Side-chain swaps in a minibinder against an antibiotic biosynthesis monooxygenase

The target is antibiotic biosynthesis monooxygenase from Bordetella genomosp. 1.

Target sequence: MTSSLVSKIAVLKARPGQGEALKQALLPLVRDTRAEPGNLEYVLLRDTVNTDDFYVREVFQDDAAFAAHGNAAHFQRFLALSGPLMQGPITLIDVAVIA

Starting binder sequence: SELDERAREFMELLREAAAELGLTVELVFKPSKDGDEIIIEATYTGDDERWEDIYVFDKDRPVLIEYFSYRLDQ

Predicted complex (target, then binder):
Amino acid sequence: MTSSLVSKIAVLKARPGQGEALKQALLPLVRDTRAEPGNLEYVLLRDTVNTDDFYVREVFQDDAAFAAHGNAAHFQRFLALSGPLMQGPITLIDVAVIA
Amino acid sequence: SELDERAREFMELLREAAAELGLTVELVFKPSKDGDEIIIEATYTGDDERWEDIYVFDKDRPVLIEYFSYRLDQ
């Protein structure tokens, strides 16, 4: 079966000193995203050197699943809650699963 | 429109988030001429700083596609 997976690394940078607040906003997002039928992976990681920075490894089964994620109420809620906490936009890096 | 509705819901959530953080927020809603995009400008004022975040939504998804943050001179 030809895969049309959406595989990304998201980079989220909190304002200095706001890492714990951003983590608290991210935890419900992780829970609710993993409940989406089209989500295949959603792993929250924290930078061990700059502890205000976070990464999410995310995989969705296809473009429609990724669009549904972006339109989900829990995703919109996260964006709004994290807005005053972040020092820039979420960076999305497209990656391929090769192993 | 569906885009308008989602953008306004996002603005309500921004107000809630600002209130929880003890910030004053001023929000401006700017639809594009063609209706394909909506820009939301959020100006936050805290105790010792003020900054503006700019969110851009498009019809494909209500995802932040551009973000600028400016320290405003106080």

All complexes here are modeled, and the binding outcomes drawn from them are predictions rather than measurements.

Round 1 makes the swap Glu9Arg in the binder's first helix, and it is predicted to improve binding. Neither side chain keeps steady contact with the target, so any effect of reversing the charge is probably indirect. Nearby, binder Leu13 trades target Ala80 for Gln76, binder Ala17 gains Ala80, and binder Leu23 reaches target Pro84. This design becomes the current lead.

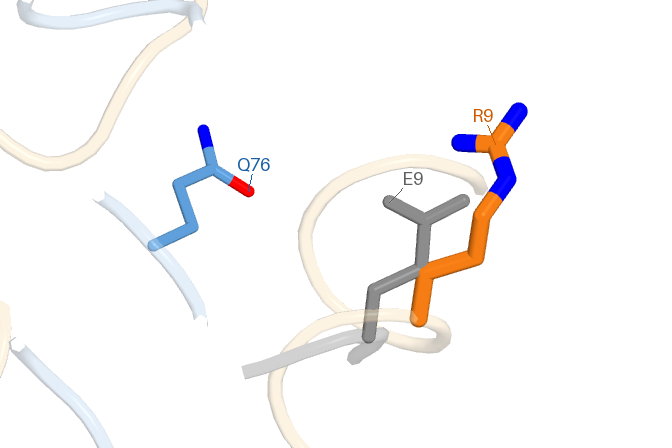
Glu9Arg beside target Gln76, with the old side chain gray, the new one orange and target residues blue. Each close-up shows one of several predicted models, with close polar atoms joined by dashes; the text follows the consensus of the predictions, so the two can differ.

In round 2, the loop swap Val63Phe is predicted to be neutral. Valine touches target Gly70, and the larger ring adds target Phe66 and Phe75, but binder Phe10 loses target Gln76. The gain and loss may offset each other, and valine stays.

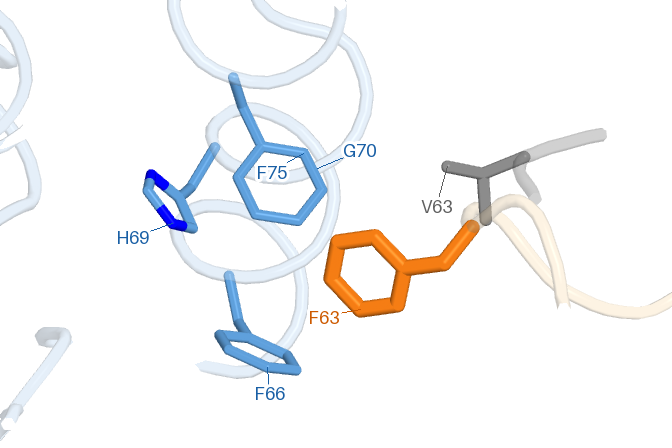
Val63Phe near target Phe66, His69, Gly70 and Phe75, with the old binder laid onto the new pose.

Round 3 tries Phe68Pro, also in a loop, and ranks about level with the current lead. Phenylalanine has no lasting target contact, whereas proline rests against target Pro89. Binder Leu64 gains target Gln76, while binder Tyr67 loses Gly88. The swap is not adopted.

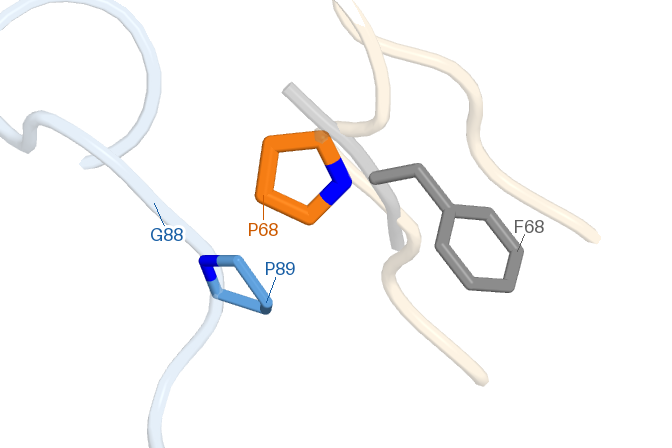
Phe68Pro with target Gly88 and Pro89.

Ala17Phe, in round 4, is predicted to impair binding. The small helical alanine sits against target Ala80 and Leu81. Phenylalanine adds Arg77, but binder Phe10 and Leu13 both lose target Gln76, and binder Leu21 loses Leu85. A bulky ring here may wedge the two helices apart, so alanine is kept.

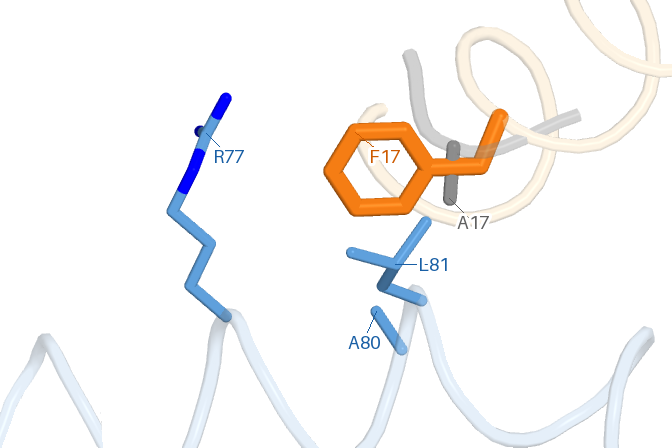
Ala17Phe with target Arg77, Ala80 and Leu81.

Round 5 combines Leu13Gln, Val63Leu and Ser69Val, with no net change in the prediction. Gln13 replaces leucine's packing against target Gln76 with a hydrogen bond. Leu63 meets target Phe66 instead of Gly70, and loop position 69 grazes target Gln87 instead of Met86 and Gly88. Binder Ala17, Leu23 and Asp53 lose target Ala80, Pro84 and Gly83, respectively. The separate effects are unknown, and none of the swaps is kept.

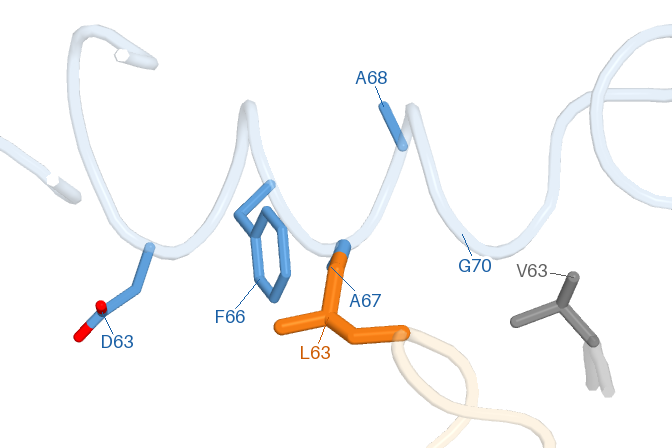
Val63Leu near target Asp63, Phe66, Ala67, Ala68 and Gly70, with the old binder laid onto the new pose.

For round 6, Tyr67Arg is predicted to be neutral. This loop tyrosine lies against target Gly88 and Pro89 and hydrogen-bonds to the backbone of Gly88 and Ile90. Arginine bonds instead to the backbone of Gly83 and Met86 and leans on Gly83, which binder Asp53 no longer touches. One set of backbone bonds seems able to replace another. Tyrosine remains.

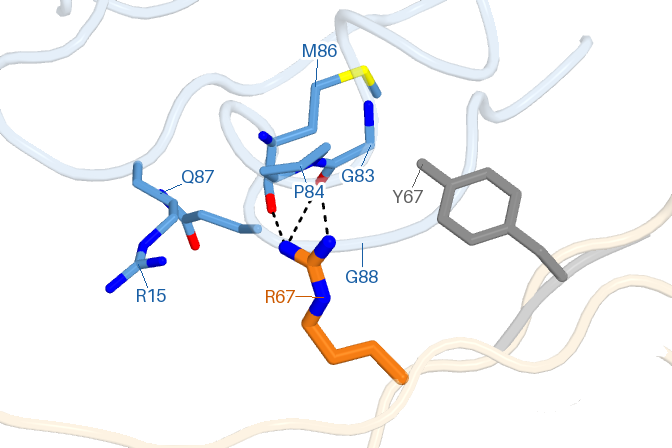
Tyr67Arg with target Arg15, Gly83, Pro84, Met86, Gln87 and Gly88, the old binder laid onto the new pose.

Round 7 brings Leu13Ala, which is predicted to be strongly deleterious. Leucine reaches from the binder's helix to target Gln76, and with alanine the model finds no reliable binding arrangement. A methyl group is probably too short to bridge that gap. The swap is dropped.

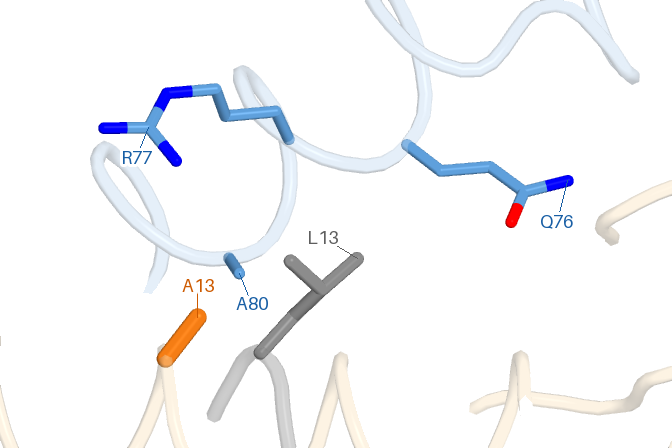
Leu13Ala with target Gln76, Arg77 and Ala80.

Phe10Leu follows in round 8 and comes out far behind in the prediction. The phenylalanine, one helical turn from Leu13, covers target Gln76, Leu79 and Ala80. With leucine, the binder's placement becomes uncertain. Hydrophobicity alone is apparently not enough, and the broad, flat ring is retained.

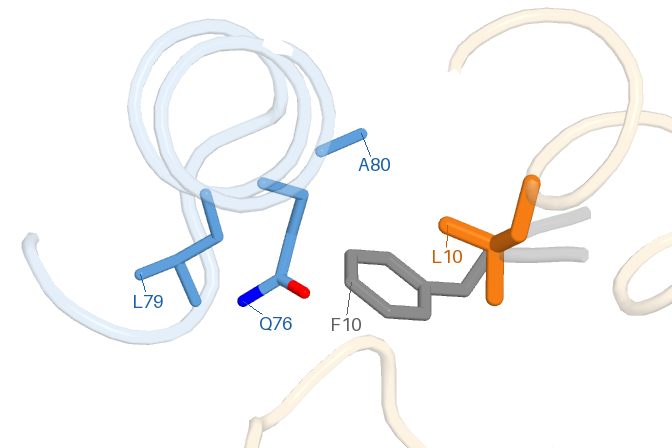
Phe10Leu with target Gln76, Leu79 and Ala80.

In round 9, Leu23Met ranks worse. Both side chains touch target Pro84 from the loop after the binder's helix, so the contacts do not explain the difference. Methionine's greater flexibility may carry a cost. Leucine stays.

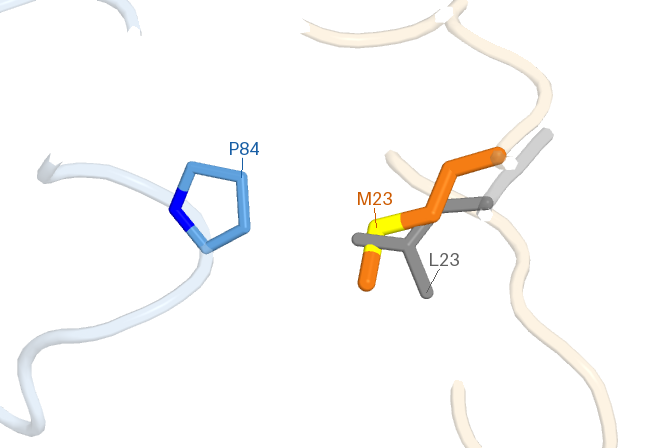
Leu23Met with target Pro84.

Round 10 tests Leu13Val, which is predicted to destabilize the complex severely. Leucine's contact with target Gln76 gives way to a complex that cannot be modeled with confidence. Valine, like alanine, is shorter than leucine, whereas the longer glutamine still reached Gln76 in round 5. Reach seems to matter here, and the swap is discarded.

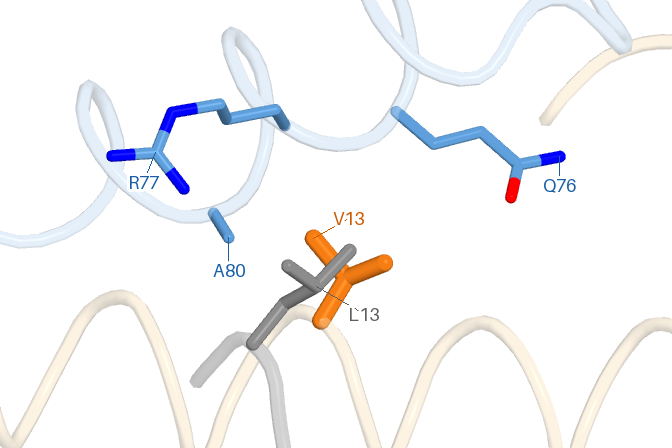
Leu13Val with target Gln76, Arg77 and Ala80.

With Ala17Met in round 11, the design ranks far worse. Alanine fits against target Ala80 and Leu81, while the methionine variant has no dependable docking position. Together with the phenylalanine result, this suggests there is little room for a large side chain, even a flexible one. Alanine is again kept.

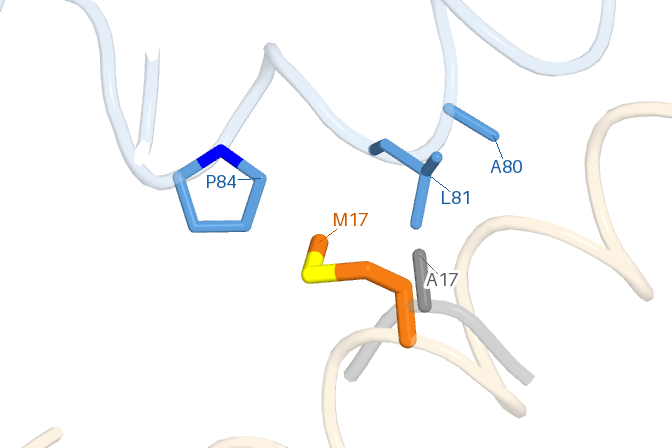
Ala17Met with target Ala80, Leu81 and Pro84.

Round 12 makes Glu66Val in the binder's fourth strand, a swap predicted to be neutral. Valine generally suits strands, but neither residue engages the target steadily, and the current lead is unchanged.

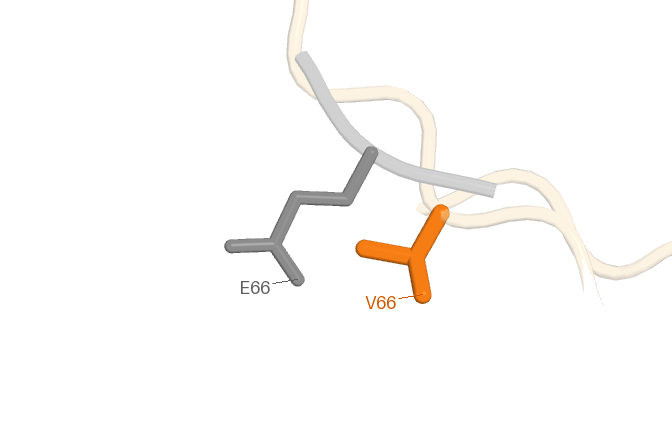
Glu66Val, with the old binder laid onto the new pose and no target residue close enough to draw.

Tyr67Lys, in round 13, leaves the prediction about where it was. Lysine gives up tyrosine's backbone bonds to target Gly88 and Ile90 and its contact with Pro89. It bonds to the backbone of Gly83 and lies along Gln87 and Gly88, while binder Asp53 again loses Gly83. As with arginine, a long hydrogen-bond donor appears to suffice, but tyrosine is not replaced.

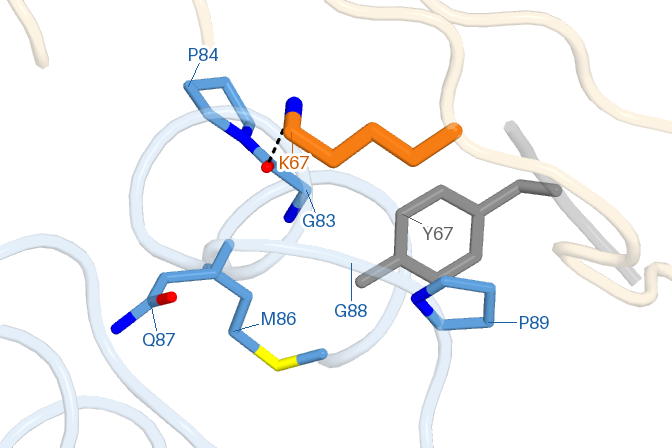
Tyr67Lys with target Gly83, Pro84 and Met86 through Pro89, the old binder laid onto the new pose.

Round 14 joins Asp48Gly, Asp53Val and Leu64Ile, and is predicted to improve binding greatly. Loop position 48 has no steady target contact before or after. In the third strand, Asp53 sits against target Gly83, while valine only brushes Gly83 and Pro84. In the fourth, isoleucine gives up leucine's contact with target Leu79. Elsewhere, binder Trp51 gains a hydrogen bond to the backbone of target Pro84 and binder Tyr67 gains Met86, though binder Leu21 loses Pro84.

Removing a negative charge near the target's backbone carbonyls could help, as could placing beta-branched residues in strands, but no swap can be credited alone. All three enter the current lead.

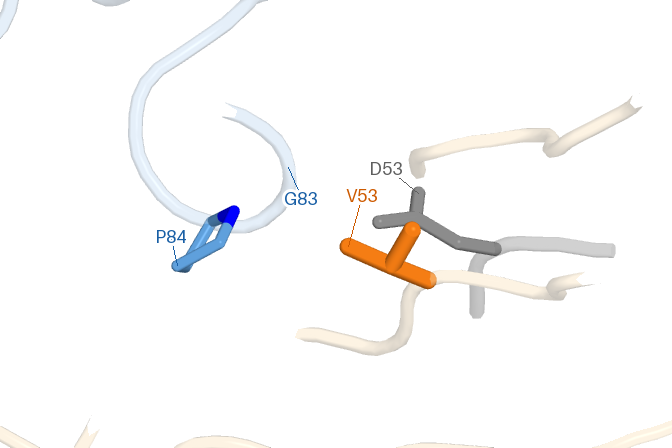
Asp53Val with target Gly83 and Pro84.

Round 15 applies Leu13Val, Glu20Ser and Tyr55Ile, and comes out far behind in the prediction. Val13 touches target Arg77 rather than Gln76. On the same helix, Ser20 only skims target Leu81, against which glutamate rested. In the third strand, Ile55 loses tyrosine's light contact with target Leu79, Gly83 and Pro84. Binder Leu21, Val53 and Tyr67 pick up target Pro84, Gly83 and Ser82, respectively, but the Trp51 backbone bond and Tyr67's contact with Met86 disappear. Leu13Val is a likely contributor given round 10, though the others may share the blame. None is kept.

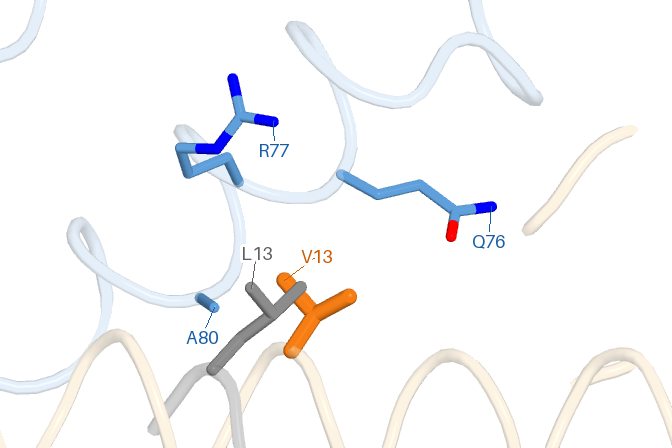
Leu13Val with target Gln76, Arg77 and Ala80.

Phe68Pro returns in round 16 and is predicted to be beneficial. Neither residue holds a steady target contact this time, so the contacts offer no explanation. Proline may stiffen the loop beside binder Tyr67. The same swap was neutral in round 3, which suggests its value depends on the surrounding sequence. It joins the current lead.

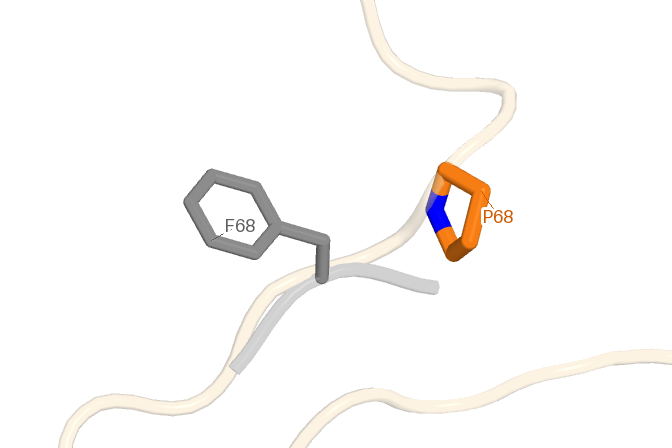
Phe68Pro, with the old binder laid onto the new pose and no target residue near enough to draw.

In round 17, Glu5Arg, Leu14Ile and Glu66Val together are predicted to be neutral. Helix position 5 and strand position 66 have no steady target contact in either form. At helix position 14, isoleucine touches target Ala80 more lightly than leucine does. The set is not carried forward.

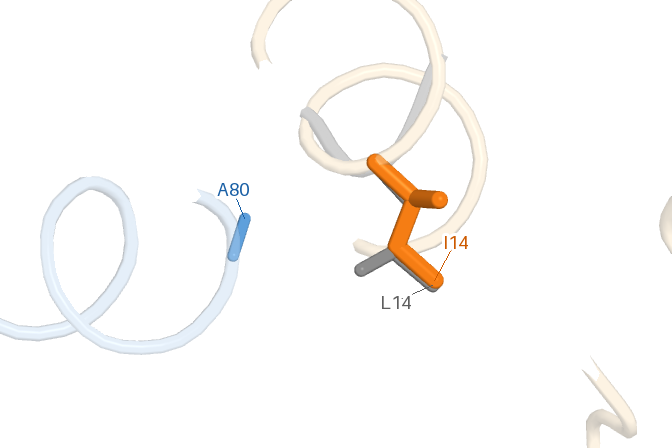
Leu14Ile with target Ala80.

Round 18 tries Tyr44Phe in the binder's second strand, and it ranks about the same. Both rings lie against target Pro84, suggesting that the hydroxyl adds little. Tyrosine stays.

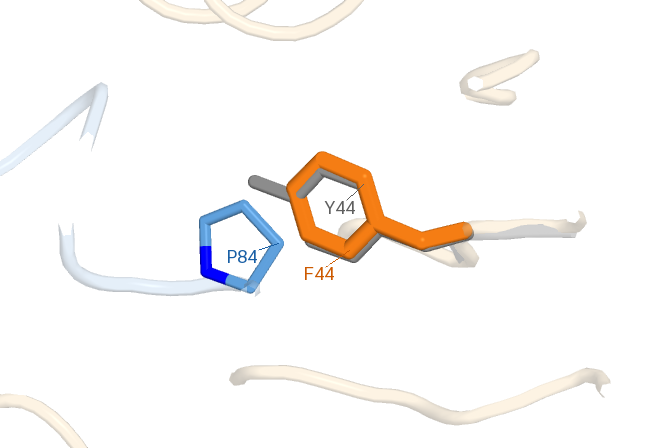
Tyr44Phe with target Pro84.

Tyr55Phe, in round 19, is predicted to have no appreciable effect on binding. Phenylalanine keeps tyrosine's glancing contact with target Leu79 and Gly83 but not Pro84, and binder Val53 settles against Gly83. This hydroxyl also seems dispensable, and the current lead stands.

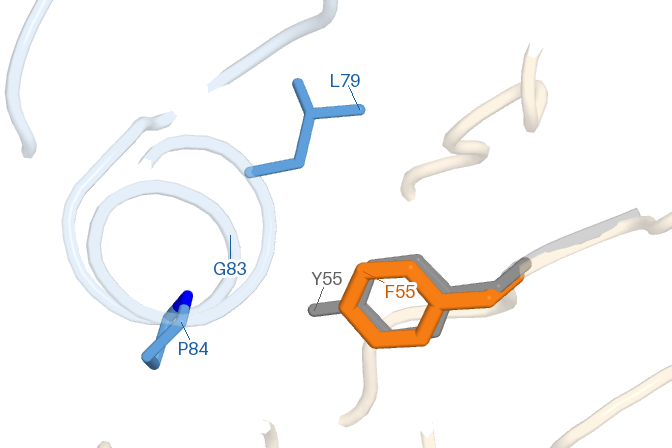
Tyr55Phe with target Leu79, Gly83 and Pro84.

The best design overall is the one from round 16, carrying Glu9Arg, Asp48Gly, Asp53Val, Leu64Ile and Phe68Pro. It is predicted to bind far better than the starting design, with a confidently modeled interface.

Final binder sequence: SELDERARRFMELLREAAAELGLTVELVFKPSKDGDEIIIEATYTGDGERWEVIYVFDKDRPVIIEYPSYRLDQ

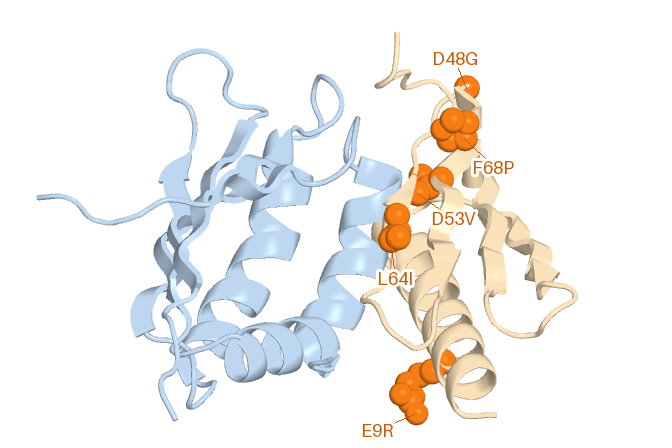
The final complex, with the target pale blue, the binder pale orange and side chains that differ from the start shown as orange spheres.

Against this target, the predictions favor a close, largely hydrophobic fit along the target helix from Gln76 to Leu85. The binder's helix does best with a broad aromatic ring at position 10, a side chain with leucine's reach at 13 and a small alanine at 17, while binder Leu14, Glu20, Leu21 and Ile65 extend the contact. Target Pro84 is surrounded by binder Leu23, an aromatic ring at 44 and Trp51, which also bonds to its backbone. Binder Glu49 forms a salt bridge with target Arg15. Along the target loop from Met86 to Pro89, binder Tyr70 touches Pro89, and position 67 accepts tyrosine, arginine or lysine, each able to bond to nearby target backbone.

The predictions disfavor shrinking binder positions 10 or 13, placing bulk at 17 and using methionine at 23. They favor Arg9, Pro68 and the combination of Gly48, Val53 and Ile64, which make little direct contact and may instead help position the residues that do.